# Swapping side chains on a minibinder for a DUF86 protein

The target is a DUF86 domain-containing protein from Sulfobacillus: MMARPRAYLEQILQSLDRIASYAADGSRAFFESPLLQDGIVHNLELIGASVKELPADLLAGYPDIPWSSIARMRDRLAHHYLGLDLELVWEVVGHDLPPLKDAVVAMLRTMGQVPE

The starting minibinder has 74 residues: MEKEIKTSDFFKLKIVMEVMQDYGLSKAEAREVAAAFLRRQAEELTQEEFAALSDDEKFERFFAFFEEYRREHQ

The site spans two helical stretches of the target and the loop between them. It offers hydrophobic side chains (Ile70, Met73, Leu88, Val92), a basic patch (Arg72, Arg76) and several acids (Asp85, Glu87, Glu91, Asp96). The binder's first helix lies across it, flanked by the second and fourth.

Every structure here is computed, and every outcome comes from comparing predicted interfaces, with nothing measured. Each mutant is made from the best design so far, called the parent.

## K27W

Does K27W enhance predicted binding?

Result: No, it is greatly diminished. In the parent, binder Lys27 rests against target Asp85 and forms a salt bridge with Glu87. The mutant has no reliable placement, perhaps because a bulky, rigid ring fits this polar edge poorly.

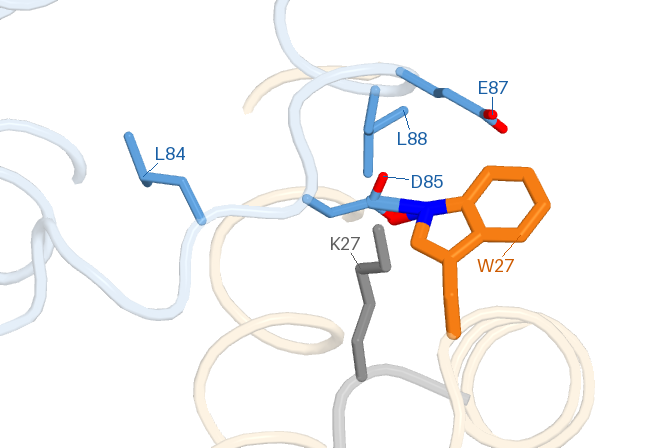
K27W near target Asp85 and Glu87, with the old side chain gray, the new one orange and target residues blue. Here and below, any dashes link polar atoms that lie close in one sampled model; the text counts only contacts that most of the models share.

## S8A, F10L, D22N and D55E

What happens to predicted affinity with these four swaps?

Result: It falls sharply, and the docking becomes uncertain. The parent's Ser8 touches target Pro66, its Phe10 sits among hydrophobic residues, its Asp22 pairs with Arg76, and its Asp55 hydrogen-bonds to Ser69. With all four changed, no single swap can be blamed.

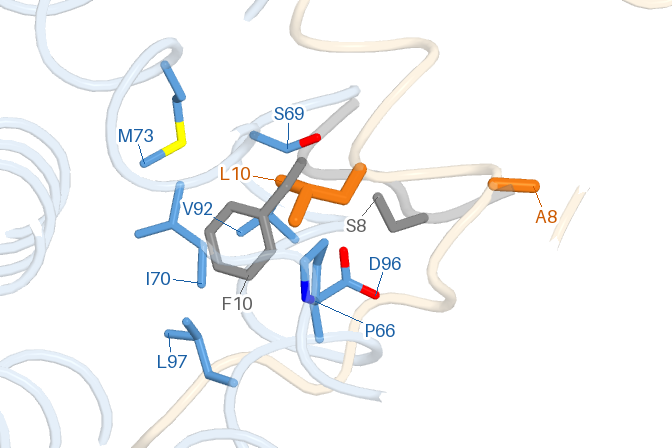
F10L and S8A, laid onto the parent's pose near target Pro66, Ile70 and Met73.

## D9R, Q21Y, D22Q and D55M

Is this mutant predicted to be a poorer binder than the parent?

Result: Yes, far poorer. Binder Arg9 gains salt bridges to target Glu91 and Asp96. However, Tyr21 loses glutamine's hydrogen bonds, Gln22 leaves target Arg76, and Met55 touches Ser69 without bonding to it. These losses plausibly outweigh the new charge pairs.

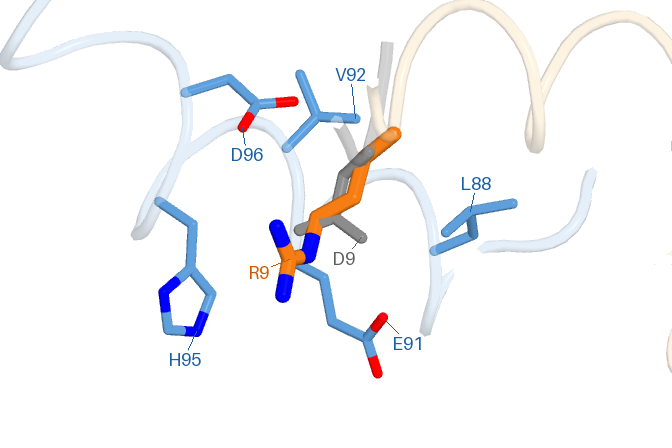
D9R beside target Glu91, His95 and Asp96.

## F59M

Could you check whether F59M is expected to bind better than the parent?

Result: No, much worse. Binder Phe59 lies against target Ser69 and Arg72, whereas methionine makes no lasting contact. Binder Asp55 also leaves target Pro66, which suggests that the flat ring helps seat the fourth helix.

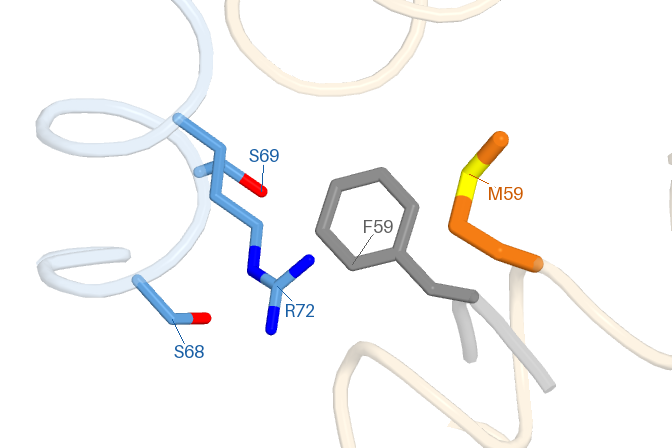
F59M near target Ser68, Ser69 and Arg72.

## Q21H

Does Q21H leave modelled binding better or worse?

Result: Much worse. Binder Gln21 hydrogen-bonds to the target backbone at Arg76, His79 and Gly83. Histidine keeps a bond to the Arg76 side chain but loses the backbone bonds, probably because its ring cannot match the reach of a flexible amide.

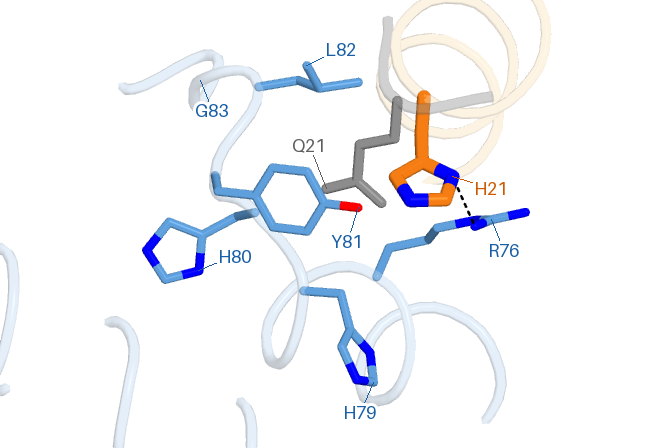
Q21H beside target Arg76, His79 and Gly83.

## Q21E

Where does Q21E belong in the predictions: stronger, weaker or unchanged?

Result: Far weaker, with no dependable binding position. Glutamate has the shape of binder Gln21 but cannot donate hydrogen bonds to target backbone carbonyls. That likely matters more than any attraction to target Arg76.

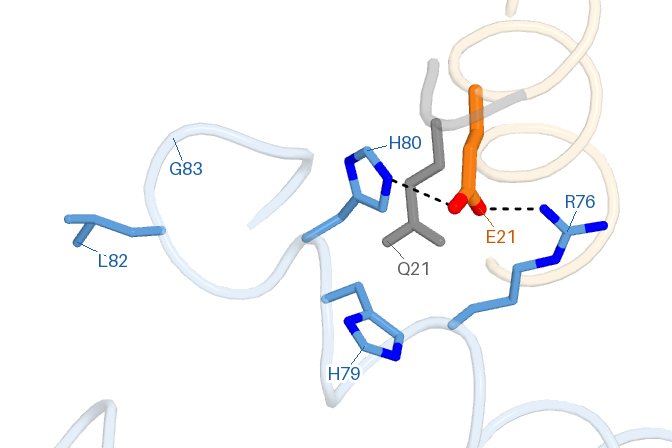
Q21E near target Arg76, His79 and Gly83.

## D9S, R31K, D55S and D56A

Is predicted binding enhanced by this set?

Result: No, it is heavily diminished, and the binder's position is unresolved. The swaps remove Asp9 from beside the target's acids, and alter the partners of target Asp85 (Arg31), Ser69 (Asp55), and Ser68 and Arg72 (Asp56). Their effects cannot be separated here.

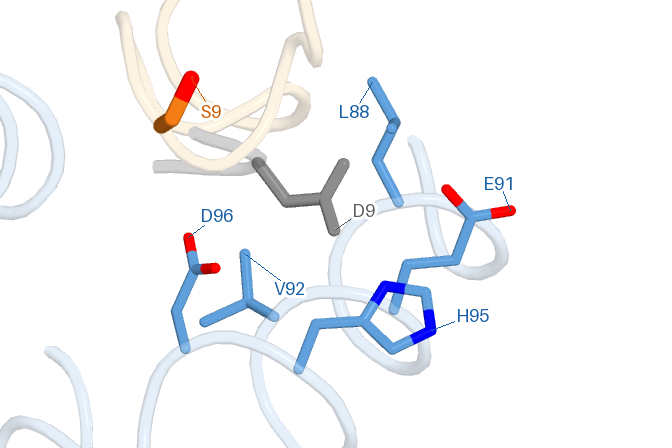
D9S, laid onto the parent's pose near target Glu91, His95 and Asp96.

## R31K

What does R31K alone do to predicted affinity?

Result: It falls steeply, with no trustworthy complex. Binder Arg31 forms a salt bridge with target Asp85. Lysine keeps the charge, so arginine's reach and forked hydrogen-bonding tip seem to matter. This swap could be enough to explain the previous mutant's drop.

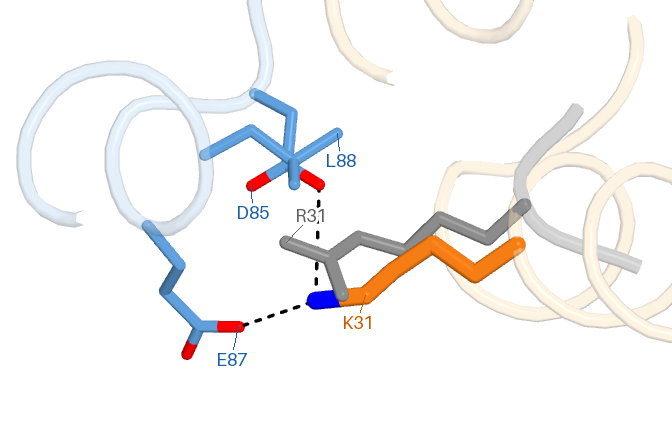
R31K near target Asp85, Glu87 and Leu88.

## K12R, M17I, R31Q and D56N

Do these swaps make a poorer binder in the prediction?

Result: Yes, much poorer, and its placement is doubtful. The parent's Lys12 touches target Leu88, and its Met17 reaches Arg76, Leu77, His80 and Leu84. Neutral residues at binder positions 31 and 56 cannot form the salt bridges to target Asp85 and Arg72. Losing Arg31 is a likely contributor.

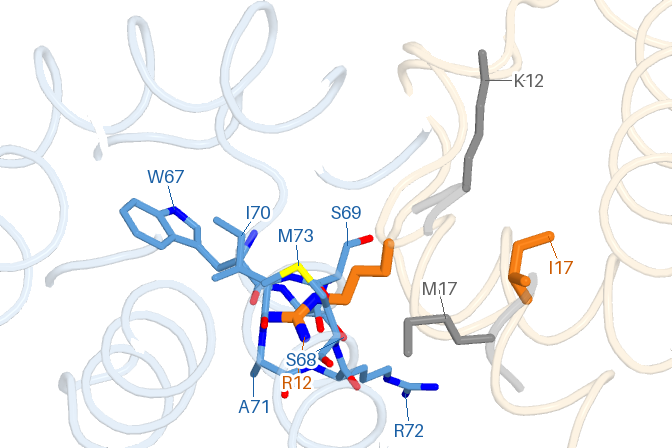
M17I and K12R, laid onto the parent's pose, with target Ser69, Arg72 and Met73 drawn.

## D9A

On checking, is the D9A version predicted to beat the parent?

Result: Yes, it is the better binder in the prediction and becomes the parent. Binder Asp9 sits near the like charges of target Glu91 and Asp96. Alanine gives up a hydrogen bond to His95 but keeps the packing on Glu91 and Val92 and the backbone bond to Asp96. Binder Lys12 now pairs with target Glu91. Relief of charge repulsion probably explains the gain.

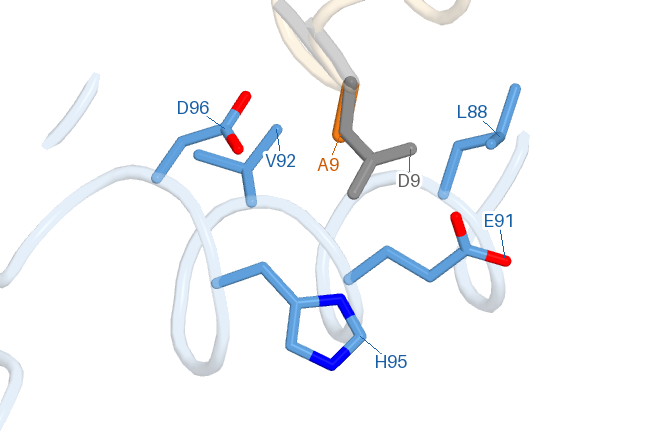
D9A beside target Glu91, Val92 and Asp96.

## F10Y, L13S, E18Q and D55H

Is modelled binding better or worse with this combination?

Result: Far worse, with no convincing docking. Tyr10 adds a hydroxyl where the binder meets target Ile70 and Leu97, and Ser13 removes a hydrophobic partner of Met73, Leu88 and Val89. Gln18 cannot salt-bridge to target Arg76, and His55 replaces the acid bonded to Ser69. Any of these could contribute.

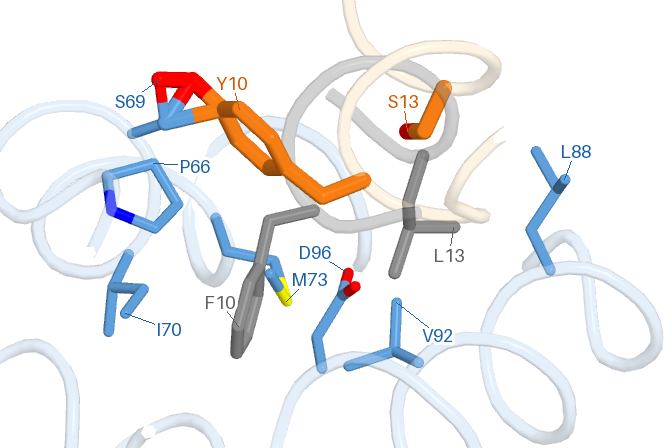
F10Y and L13S near target Ile70, Met73, Leu88 and Val92.

## M17E, M20R, K27E and E72R

Would you class this mutant's predicted binding as stronger, weaker or unchanged?

Result: Much weaker. Binder Glu17 only grazes target Arg76, losing methionine's broad packing, while Glu27 puts a negative charge beside target Asp85. Binder Arg20 finds the backbone of target Leu82, and binder position 72 stays off the interface. Lost packing and new repulsion are the likeliest causes.

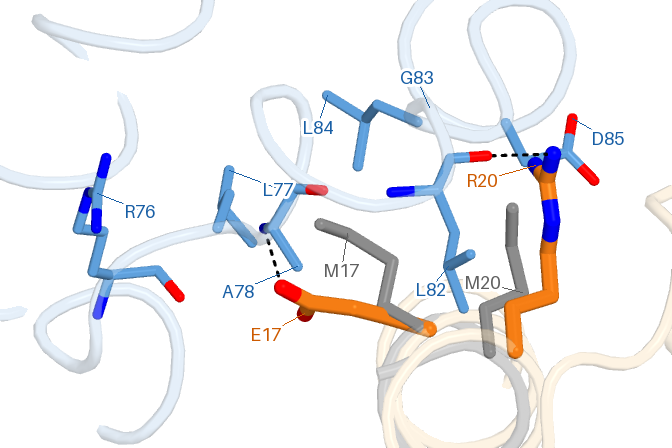
M17E and M20R near target Arg76, Leu77, Leu82 and Gly83.

## K14R, M20Q, K27L and F63L

Does this group enhance predicted binding?

Result: Yes, it is enhanced, and all four swaps are carried forward. Binder Lys14 lies close to the positive charges of target Arg72 and Arg76, whereas Arg14 hydrogen-bonds to Ser69. Binder Gln20 bonds to the backbone of target Gly83, which methionine only touches. Binder Leu27 keeps contact with target Asp85, and position 63 stays clear of the target. The new hydrogen bonds may help, though neither is tested alone. Lysine's bridge to target Glu87 is evidently dispensable here.

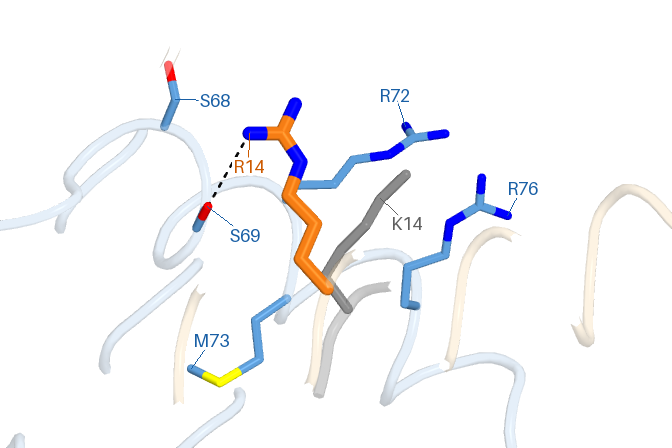
K14R beside target Ser69, Arg72 and Arg76.

## R70Y

How does predicted affinity respond to R70Y?

Result: It holds steady, and the parent stays. Neither arginine nor tyrosine at binder position 70, on the fourth helix, keeps in contact with the target.

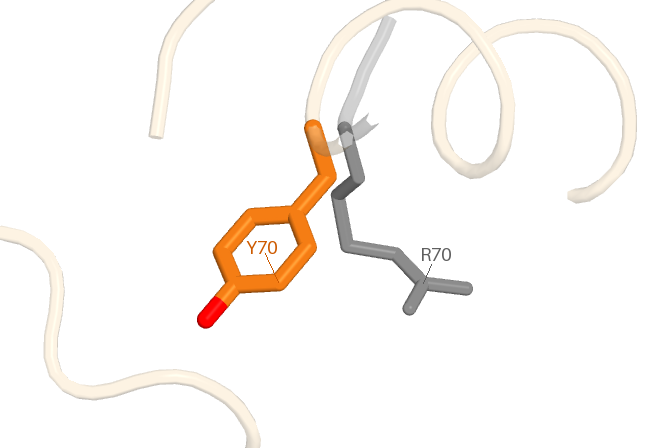
R70Y, with no target residue near enough to draw.

## A9Y, R14F, E18Y and D22E

Is this mutant expected to bind more poorly than the parent?

Result: No, about equally, so it is not kept. Binder Tyr9 spreads onto target Leu88 and His95, Phe14 lies on Arg72, Met73 and Arg76, and Glu22 preserves the bridge to Arg76. The binder loses Arg14's hydrogen bond and the salt bridges of Glu18 and Lys12. Added packing may offset these polar losses.

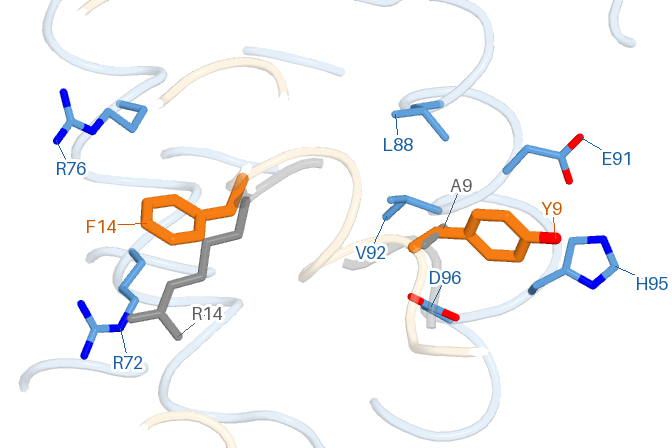
A9Y and R14F near target Arg72, Arg76, Glu91 and His95.

## V33A

Can you tell whether V33A outdoes the parent in predicted binding?

Result: It does not; they are on par, and the parent stays. Binder position 33, on the second helix, has no persistent target contact with either side chain.

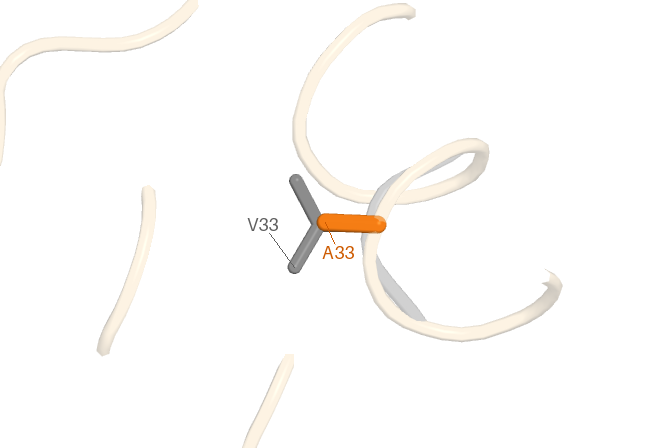
V33A, with no target residue close enough to show.

## A9T, Q21M, D22L and D55P

Do these swaps leave predicted binding better or worse?

Result: Far worse. Binder Thr9 keeps alanine's contacts, but Met21 loses the hydrogen bonds to target Arg76 and His80, Leu22 loses the bridge to Arg76, and Pro55 loses the bonds to Ser68 and Ser69. Stripping polar partners from these spots probably drives the decline.

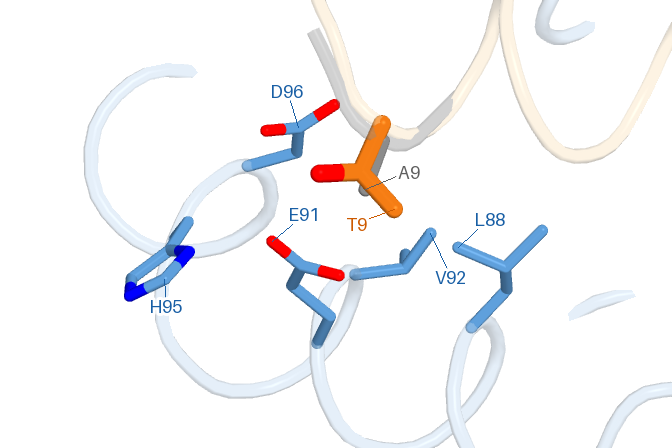
A9T beside target Leu88, Glu91 and Val92.

## E29Q

Which bin suits E29Q's predicted binding: stronger, weaker or no change?

Result: No change, and the swap is set aside. Binder position 29, on the second helix, does not engage the target with or without its charge.

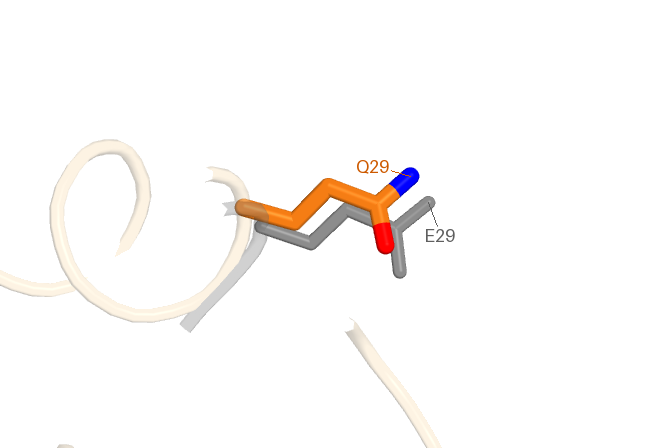
E29Q, with no target residue within drawing range.

## F10L

Is modelled binding enhanced by F10L alone?

Result: No, it is essentially unaltered, and the parent keeps Phe10. Leucine loses target Leu97 but retains Pro66, Ile70, Met73, Val92 and the backbone bond to Asp96. The pocket appears to accept either hydrophobic shape, so the earlier drop with S8A, D22N and D55E probably involves those companions.

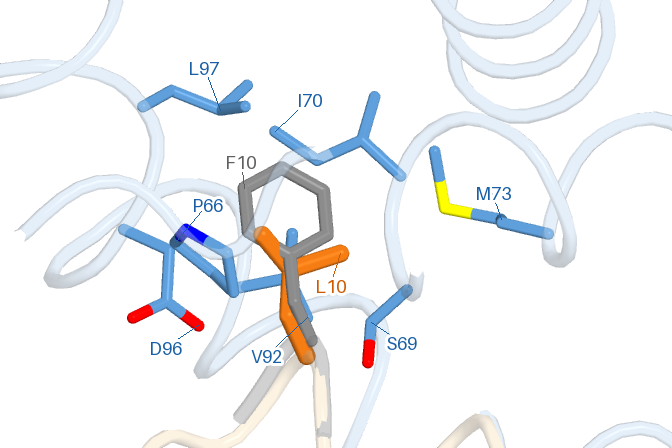
F10L among target Pro66, Ile70, Met73 and Val92.

## What this target wants

The best design carries D9A, K14R, M20Q, K27L and F63L, and is predicted to bind far better than the start, with a confidently modelled interface: MEKEIKTSAFFKLRIVMEVQQDYGLSLAEAREVAAAFLRRQAEELTQEEFAALSDDEKFERFLAFFEEYRREHQ

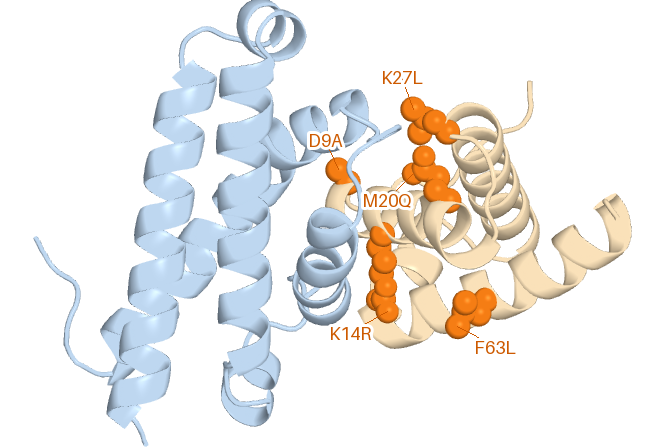
The final complex, with the target pale blue, the binder pale orange and side chains that differ from the start as orange spheres.

The predictions favor a hydrophobic center on the binder's first helix. Phenylalanine or leucine at position 10 fills the pocket around target Ile70, Met73 and Val92, while Leu13, Val16 and Met17 cover target Leu88, Met73 and Leu77. Alanine at position 9 suits the neighboring acids.

Around this center, they favor specific side chains. Binder Gln21 bonds to target Arg76 and its backbone, Arg31 pairs with Asp85, and Phe59 rests on Ser69 and Arg72; every lone swap at these positions is predicted to cost heavily. The case for acids at binder positions 18 and 22 (facing the arginines) and 55 and 56 (facing the serines), and for Arg14 and Gln20, rests only on contacts and combined swaps. Glu18 and Arg14 can be exchanged for aromatics in one such combination.

The predictions argue against an acid at position 9, tryptophan at 27, and probably acids at 17 and 27. Even near matches, such as lysine at 31 or glutamate at 21, fare badly, while the swaps tried away from the interface, at 29, 33 and 70, make little difference.